# Antibody Fv variants against a bacterial antitoxin

Target, a bacterial antitoxin: MMDWREHIHSNPDILGGKPVVKGTRISVELILEYFADGCSMQDVLEAYPHITEAQVRAALAFAHDMVAEERTIAERRAA

Starting Fv, with heavy and light chains each numbered sequentially: VH: QVQLQESGPGLVKPSQTLSLTCSFSGFLFDNIYQAIGWIRQPSGKGLEWLAYIDADDTTFYNPSLKSRLTISKDTSKNQVSLKITSVTAADTAVYFCARADSNVIAYWGQGTLVTVSS VL: DIQMTQSTSSLSASVGDRVTITCRASQRIVHMAAWYQQKPGKAVKLLIYYADELESGVPSRFSGSGSGTDYTLTISSLQQEDFATYFCQQSRSKPPTFGQGTKLEIK

The two are predicted to dock like this:
Amino acid sequence: MMDWREHIHSNPDILGGKPVVKGTRISVELILEYFADGCSMQDVLEAYPHITEAQVRAALAFAHDMVAEERTIAERRAA
Amino acid sequence: QVQLQESGPGLVKPSQTLSLTCSFSGFLFDNIYQAIGWIRQPSGKGLEWLAYIDADDTTFYNPSLKSRLTISKDTSKNQVSLKITSVTAADTAVYFCARADSNVIAYWGQGTLVTVSS
Amino acid sequence: DIQMTQSTSSLSASVGDRVTITCRASQRIVHMAAWYQQKPGKAVKLLIYYADELESGVPSRFSGSGSGTDYTLTISSLQQEDFATYFCQQSRSKPPTFGQGTKLEIK
């Protein structure tokens, strides 16, 4: 699942508006930290009951889009 | 207001089954990312997680105690129950009901003391 | 199971002091640390989750930090109502486990 908009949400009342998996306090940042610490997809899914692989992949897709947008901005500035 | 209130027998004899009930209010317990369960604290000691149950009846038990524990819920009564079989003096503790949201244990009851004694 | 160790069982401080309480996990916990306050006769209160996120309604004098295996709770200016026992907890792996507690006593 690559359409993160079905799964990722920002609400100013939850973690100050950080992107989270809908209905949870689980931020995209936290999911990235699991992978950065060397955890597997299975480690993430075991840590959070009812979180699906699609939701974790949506968090990754969101992060990808943010990085891609920032690179585009940086390329324009360097030109 | 999220509220959790424990009730239990106070005194249980060794080898009997300890039964605890958590009555909750202020939320509907229909969100699969919520879990309600039990944490205990023996006198002068730390906290020990026992079990959680979620809205889909998925259960999670502390592996060291799993053979003695049964957690269940009655949604029509807004209650979650825990049974601990074959109790000993080691099961004497304050028992807390708690709700976790995505593994964050944000809501706790006041606790109820259970003493296991002859 | 991941063990959480609070090496200091009690600590004395005065109102206005900066207090730090430390906790060590037996393995890395991916910032999955929480801190709780326990006072006699009251429900346990969540202060900090995900190592450094302040729970709603908790005074800003409380803060958390740490990474890997080492985590701290800081009270920047101790108040009379802050004497209590403080527990750390990991939620990296089931079962969630707690430190043994640090009792903060006011001089």

All structures here, and each change's effect on binding, are computed rather than measured.

## Design 1: light H31K/K94R

Light H31K/K94R is predicted to improve binding over the start and becomes the template, the design on which further changes are made. In CDR-L1, light His31 hydrogen-bonds to target Glu33, whereas lysine lies against this helix residue and forms a salt bridge with it. Light position 94, in CDR-L3, only grazes the target with either side chain. The new charge pair is a plausible cause, but the two changes are not tested separately.

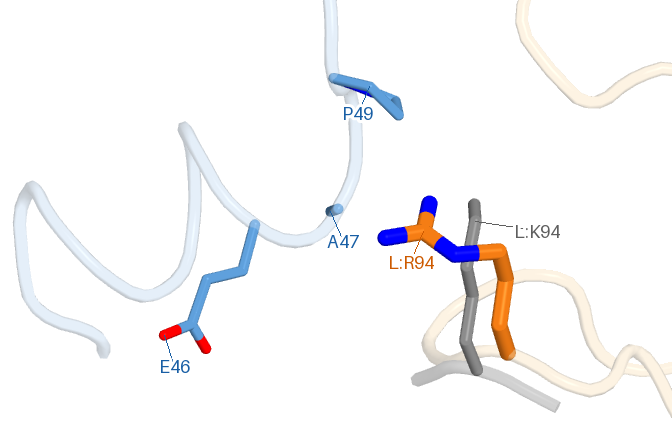
Light K94R near target Glu46, Ala47 and Pro49, with the old side chain gray, the new one orange and target residues blue. Here and below, any dashes link polar atoms that lie close in one sampled model; the description keeps to bonds found in a majority of the models.

## Design 2: heavy D54Y

With heavy D54Y, predicted affinity rises sharply, and the change joins the template. Heavy Asp54, in CDR-H2, touches and hydrogen-bonds to target His50. Tyrosine gives up that bond but rests against both Pro49 and His50 of the target loop, while heavy Asp56 and the backbone of heavy Ile32 gain hydrogen bonds to the histidine. A broad aromatic face probably suits these two rings better than a small carboxylate does.

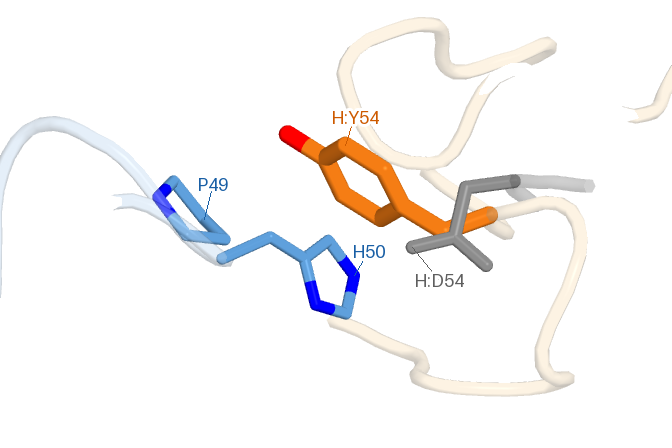
Heavy D54Y beside target Pro49 and His50.

## Design 3: heavy N31K

Heavy N31K is predicted to impair binding and is dropped. Heavy Asn31, in CDR-H1, only brushes target Gly23, and lysine finds no lasting partner. Next door, however, heavy Tyr33 loses its contacts with target His50, Ile51 and Gln55. This suggests that a peripheral residue can matter through the way it positions its loop.

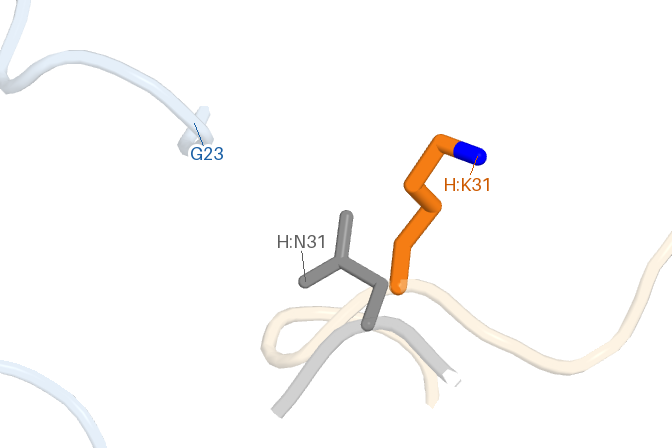
Heavy N31K near target Gly23.

## Design 4: heavy Y33F

Heavy Y33F scores about level with the template, which keeps its tyrosine. Heavy Tyr33 sits against target Gly23, Thr24, His50 and Ile51, and hydrogen-bonds to target Gln55. Phenylalanine loses that bond and the glycine contact but retains the rest, while heavy Thr58 and Ser102 gain hydrogen bonds to the target. The hydroxyl appears dispensable when the ring stays.

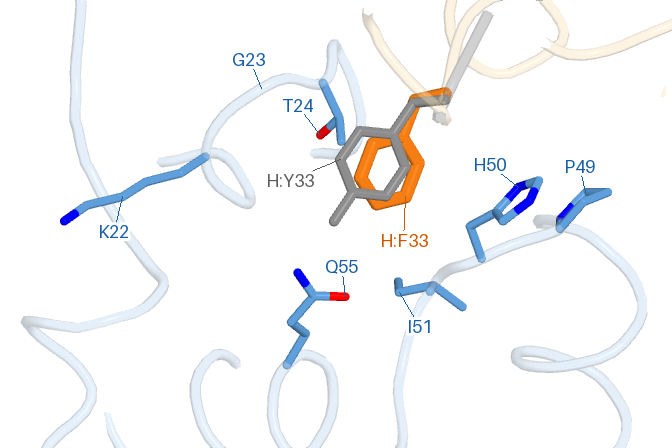
Heavy Y33F among target Gly23, Thr24, His50, Ile51 and Gln55.

## Design 5: heavy D56Q

Predicted affinity holds roughly steady with heavy D56Q, and the change is not kept. Like the aspartate, glutamine hydrogen-bonds to target His50, and it also leans against that residue. A neutral polar group thus seems to serve as well as a negative charge at this CDR-H2 position.

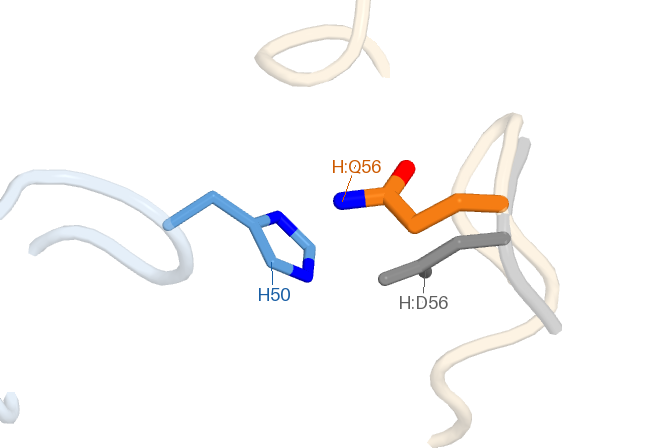
Heavy D56Q next to target His50.

## Design 6: heavy F60S/light R94K

The pair heavy F60S/light R94K is predicted to diminish binding, so the template stands. Heavy Phe60, in CDR-H2, lies against target Pro49, a contact that the small serine does not keep. In the current template, light Arg94 hydrogen-bonds to the backbone of target Glu46, while lysine makes no stable contact. Either loss, or both, could account for the result.

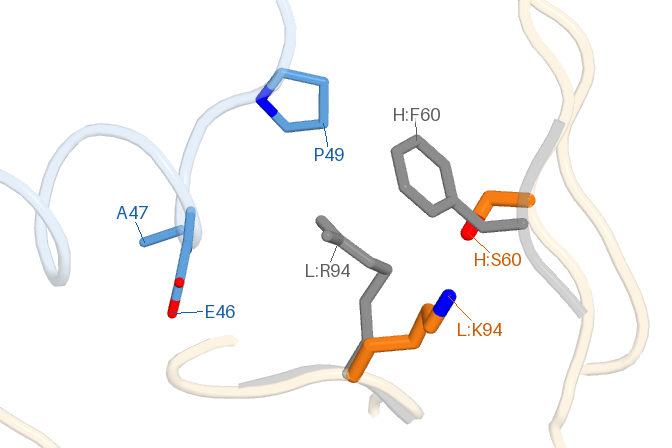
Heavy F60S and light R94K with target Glu46, Ala47 and Pro49.

## Design 7: light R28E

Light R28E scores below the template and is set aside. Light Arg28, in CDR-L1, rests against target Asp37 and forms a salt bridge with it. Glutamate removes that pairing and brings two negative charges together. Trading attraction for repulsion is the likely cost, especially along a helix that also carries target Glu33.

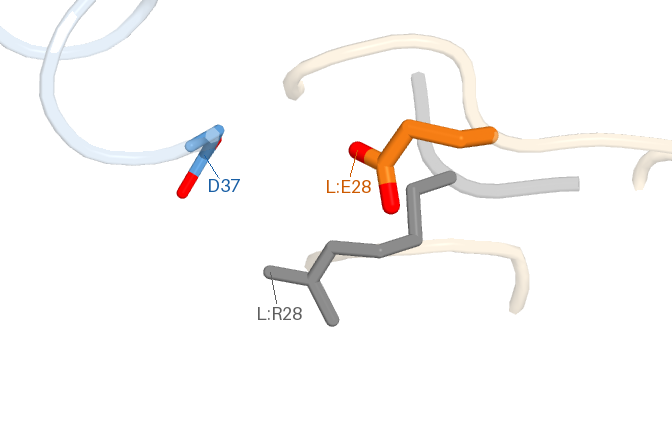
Light R28E near target Asp37.

## Design 8: heavy Y33Q/light Y49K

With heavy Y33Q/light Y49K, predicted affinity falls steeply, and neither change is kept. Of the target residues that heavy Tyr33 reaches, glutamine retains only Thr24. Light Tyr49, a framework residue, lies against target Leu15 and Arg25 and hydrogen-bonds to the latter. Lysine holds neither, perhaps because the arginine repels it. In CDR-H3, heavy Asn103 and Val104 also lose their packing against the target. Both rings may well matter, although the pair does not show which loss costs more.

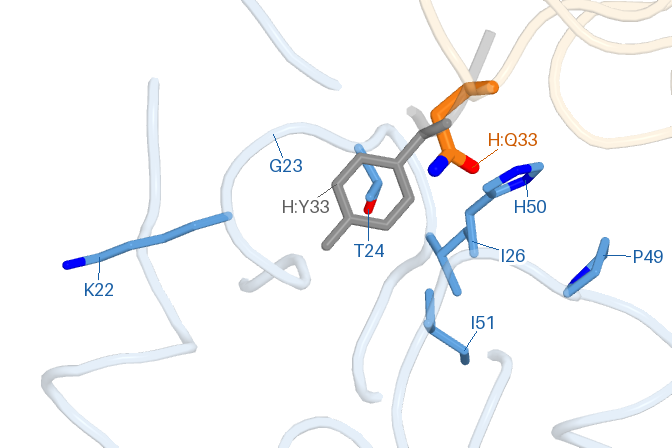
Heavy Y33Q with target Gly23, Thr24, His50 and Ile51.

## Design 9: light M32D

Light M32D is predicted to boost binding and is carried into the template. Light Met32, in CDR-L1, makes nonpolar contact with target Leu30 and Tyr34. Aspartate lets go of the leucine, stays against target Tyr34, and hydrogen-bonds to both it and target Tyr48. Elsewhere, light Arg92 gains a salt bridge to target Asp43, though light Arg28 and Tyr50 lose some contact. Tyrosine hydroxyls are good donors for a carboxylate, which may explain why a charged residue outdoes a hydrophobic one here.

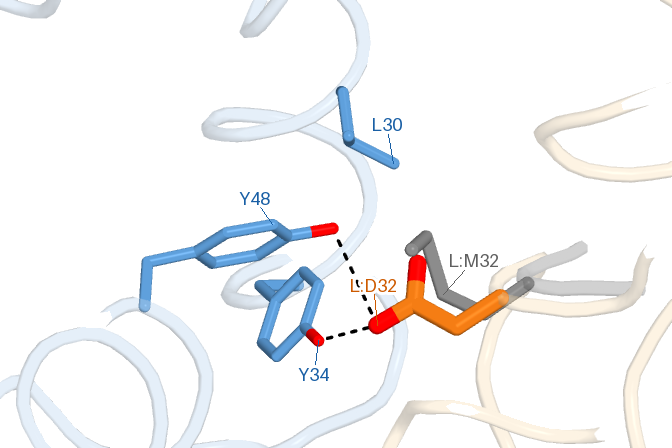
Light M32D beside target Leu30, Tyr34 and Tyr48.

## Design 10: heavy Y33F/light K31R

Heavy Y33F/light K31R leaves predicted binding about the same, and the template is unchanged. Heavy Phe33 again keeps most of the ring contacts without the bond to target Gln55. Light Arg31 preserves the salt bridge to target Glu33 and also reaches target Leu30. Each change conserves what is probably the useful feature, a ring in one case and a positive charge in the other.

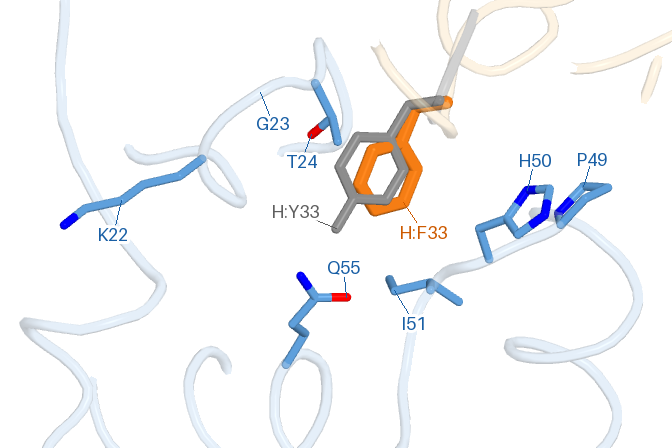
Heavy Y33F with target Thr24, His50, Ile51 and Gln55.

## Design 11: heavy I32Y/Y54N

Heavy I32Y/Y54N is predicted to impair binding and is discarded. Heavy Tyr32 still touches target His50, reaches target Thr24 and bonds to the backbone of target Lys22, but it lacks the isoleucine's backbone hydrogen bond to the histidine. Heavy Asn54 gives up the tyrosine's hold on target Pro49 and His50, and heavy Tyr33 loses target His50, Ile51 and Gln55. The new contacts apparently cannot repay this disruption, which cannot be assigned to either change alone.

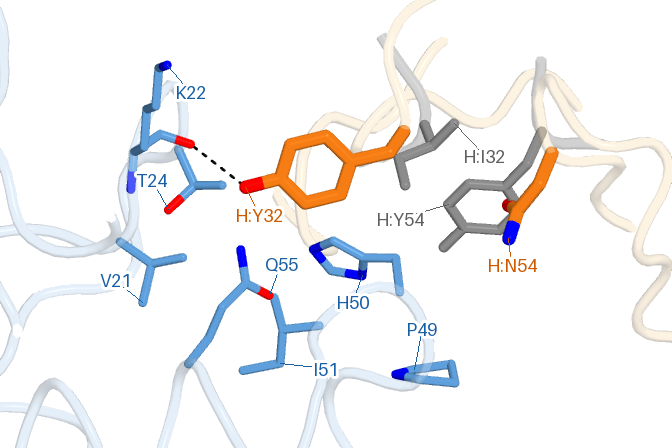
Heavy I32Y/Y54N around target Lys22, Thr24, Pro49 and His50.

## Design 12: heavy I32H

Heavy I32H scores on a par with the template and is not adopted. Histidine, like isoleucine, sits against target His50 and hydrogen-bonds to it through the main chain. A backbone bond needs no particular side chain as long as the loop keeps its shape, which may explain the tolerance.

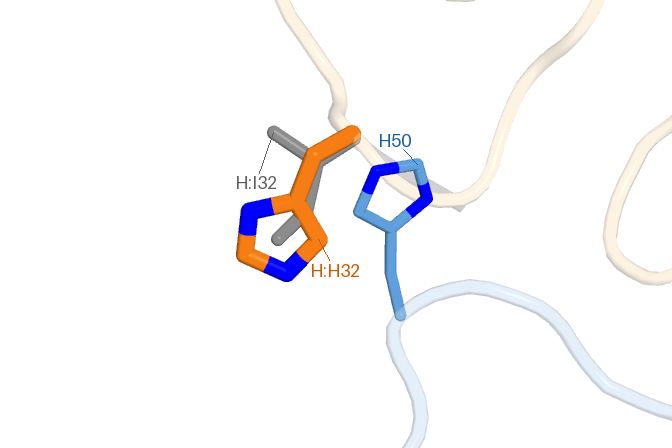
Heavy I32H beside target His50.

## Design 13: light P96L

Light P96L makes no clear difference to predicted affinity, so the proline stays. Neither side chain at this CDR-L3 position has a persistent contact with the target, which is consistent with the neutral result.

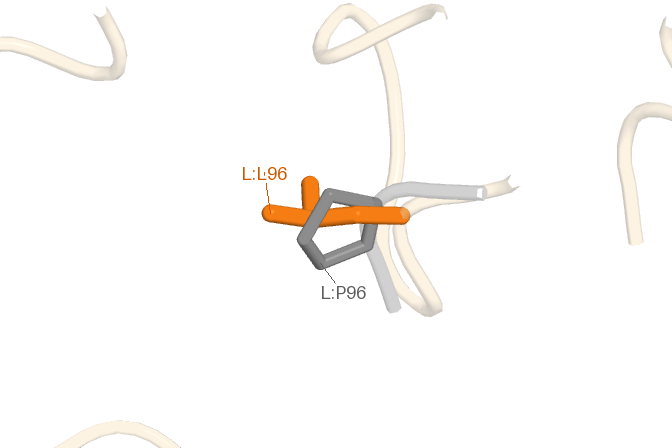
Light P96L, with no target residue close enough to be drawn.

## Design 14: heavy Y54V/D56F

Heavy Y54V/D56F scores far below the template and is dropped. Heavy Val54 still touches target His50 but no longer covers target Pro49. Heavy Phe56 loses the aspartate's hydrogen bond to the histidine and settles on nothing else. The two effects are not separated, but a ring at heavy position 56 evidently does not stand in for one at 54.

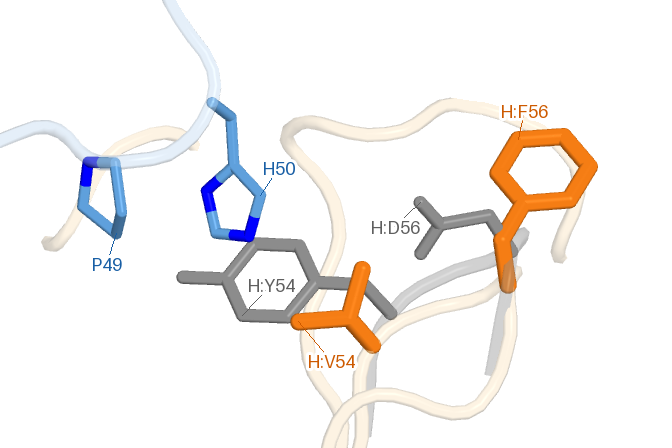
Heavy Y54V/D56F near target Pro49 and His50.

## Design 15: light K31R

On its own, light K31R leaves predicted binding essentially unchanged, and the template keeps lysine. Both residues lie against target Glu33 and form a salt bridge with it. Arginine's added contact with target Leu30 brings no evident benefit, in agreement with design 10.

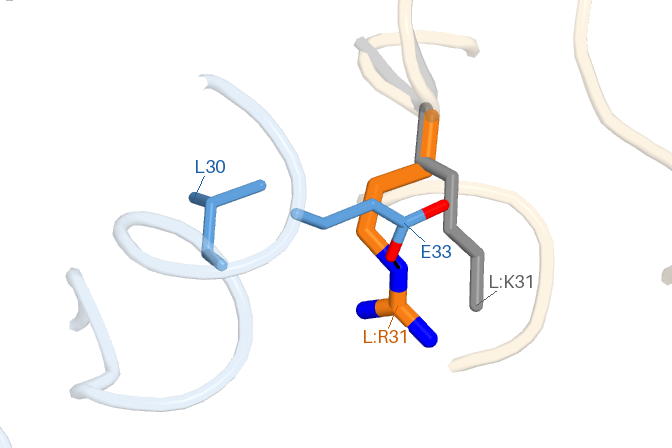
Light K31R with target Leu30 and Glu33.

## Design 16: heavy Y33F/Q34M

With heavy Y33F/Q34M, predicted affinity stays about where it is, and neither change is carried forward. Heavy Phe33 once more holds target Thr24, His50 and Ile51 while losing target Gly23 and Gln55. Heavy position 34 does not engage the target consistently as either glutamine or methionine, so it probably adds little.

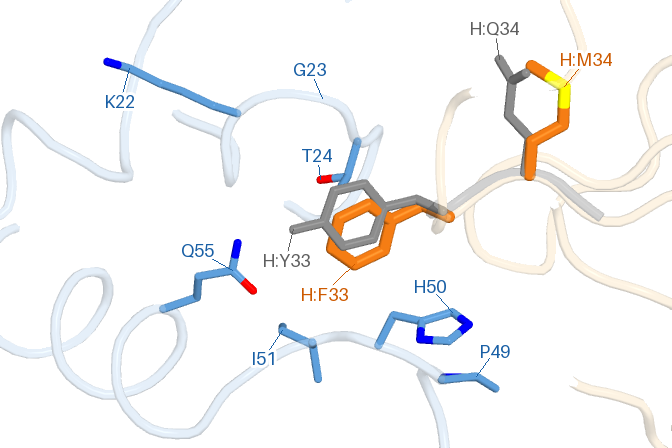
Heavy Y33F/Q34M near target Gly23, Thr24, His50, Ile51 and Gln55.

## Design 17: light R92Y

Light R92Y is predicted to preserve binding and does not replace the template. Light Arg92, in CDR-L3, rests on target Tyr34 and pairs with target Asp43, while tyrosine keeps only the packing. The salt bridge may be worth little, or the ring may compensate for it; the contacts do not say which.

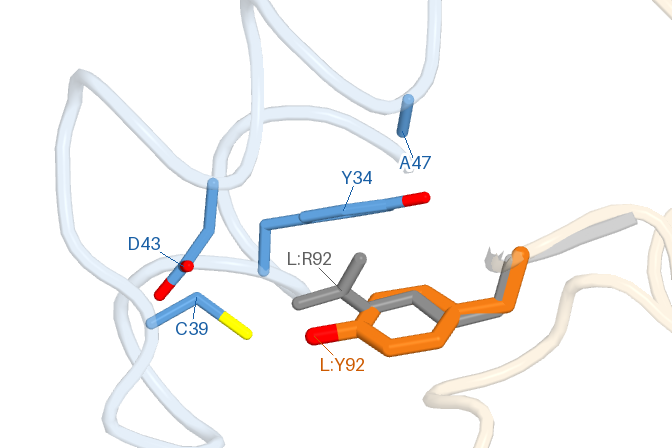
Light R92Y among target Tyr34, Cys39, Asp43 and Ala47.

## The highest-ranked design

Design 9 is the best of the series. It combines heavy D54Y with light H31K/M32D/K94R and is predicted to bind far better than the start, with an interface that is modelled with confidence.

Its sequence: VH: QVQLQESGPGLVKPSQTLSLTCSFSGFLFDNIYQAIGWIRQPSGKGLEWLAYIYADDTTFYNPSLKSRLTISKDTSKNQVSLKITSVTAADTAVYFCARADSNVIAYWGQGTLVTVSS VL: DIQMTQSTSSLSASVGDRVTITCRASQRIVKDAAWYQQKPGKAVKLLIYYADELESGVPSRFSGSGSGTDYTLTISSLQQEDFATYFCQQSRSRPPTFGQGTKLEIK

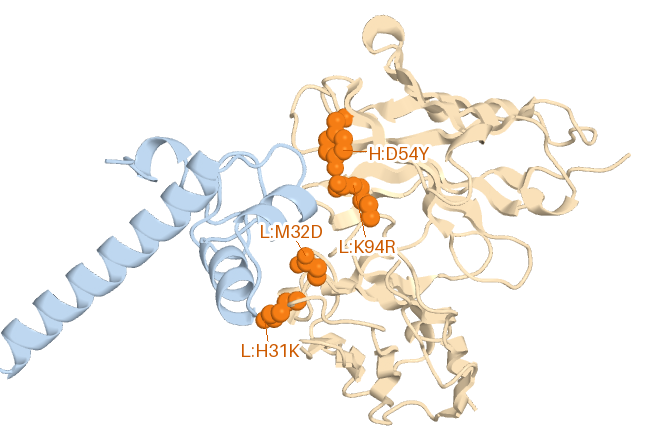
The whole final complex, with the target pale blue, the binder pale orange and side chains that differ from the start as orange spheres.

## What this target wants from a binder

On the heavy chain, the predictions favor aromatic rings around target Pro49 and His50. Heavy Tyr54 has the clearest support, accompanied by tyrosine or phenylalanine at heavy 33 and, less certainly, heavy Phe60. Hydrogen bonds to target His50 complete this patch, from aspartate or glutamine at heavy 56 and from the backbone of heavy 32, where isoleucine and histidine both fit.

On the light chain, they favor positive charges facing the target's acidic helix: arginine at light 28 for target Asp37, and lysine or arginine at light 31 for target Glu33. Aspartate at light 32 suits the hydroxyls of target Tyr34 and Tyr48. Light Tyr49 against target Leu15 and Arg25, and light Arg94 at the backbone of target Glu46, look worth keeping, though both are changed only in pairs.

The predictions argue against an acid at light 28 and lysine at heavy 31, and against the paired changes that strip the ring from heavy 33, 54 or 60 or from light 49. Heavy 34 and light 92 and 96 tolerate the replacements tried, with no predicted gain.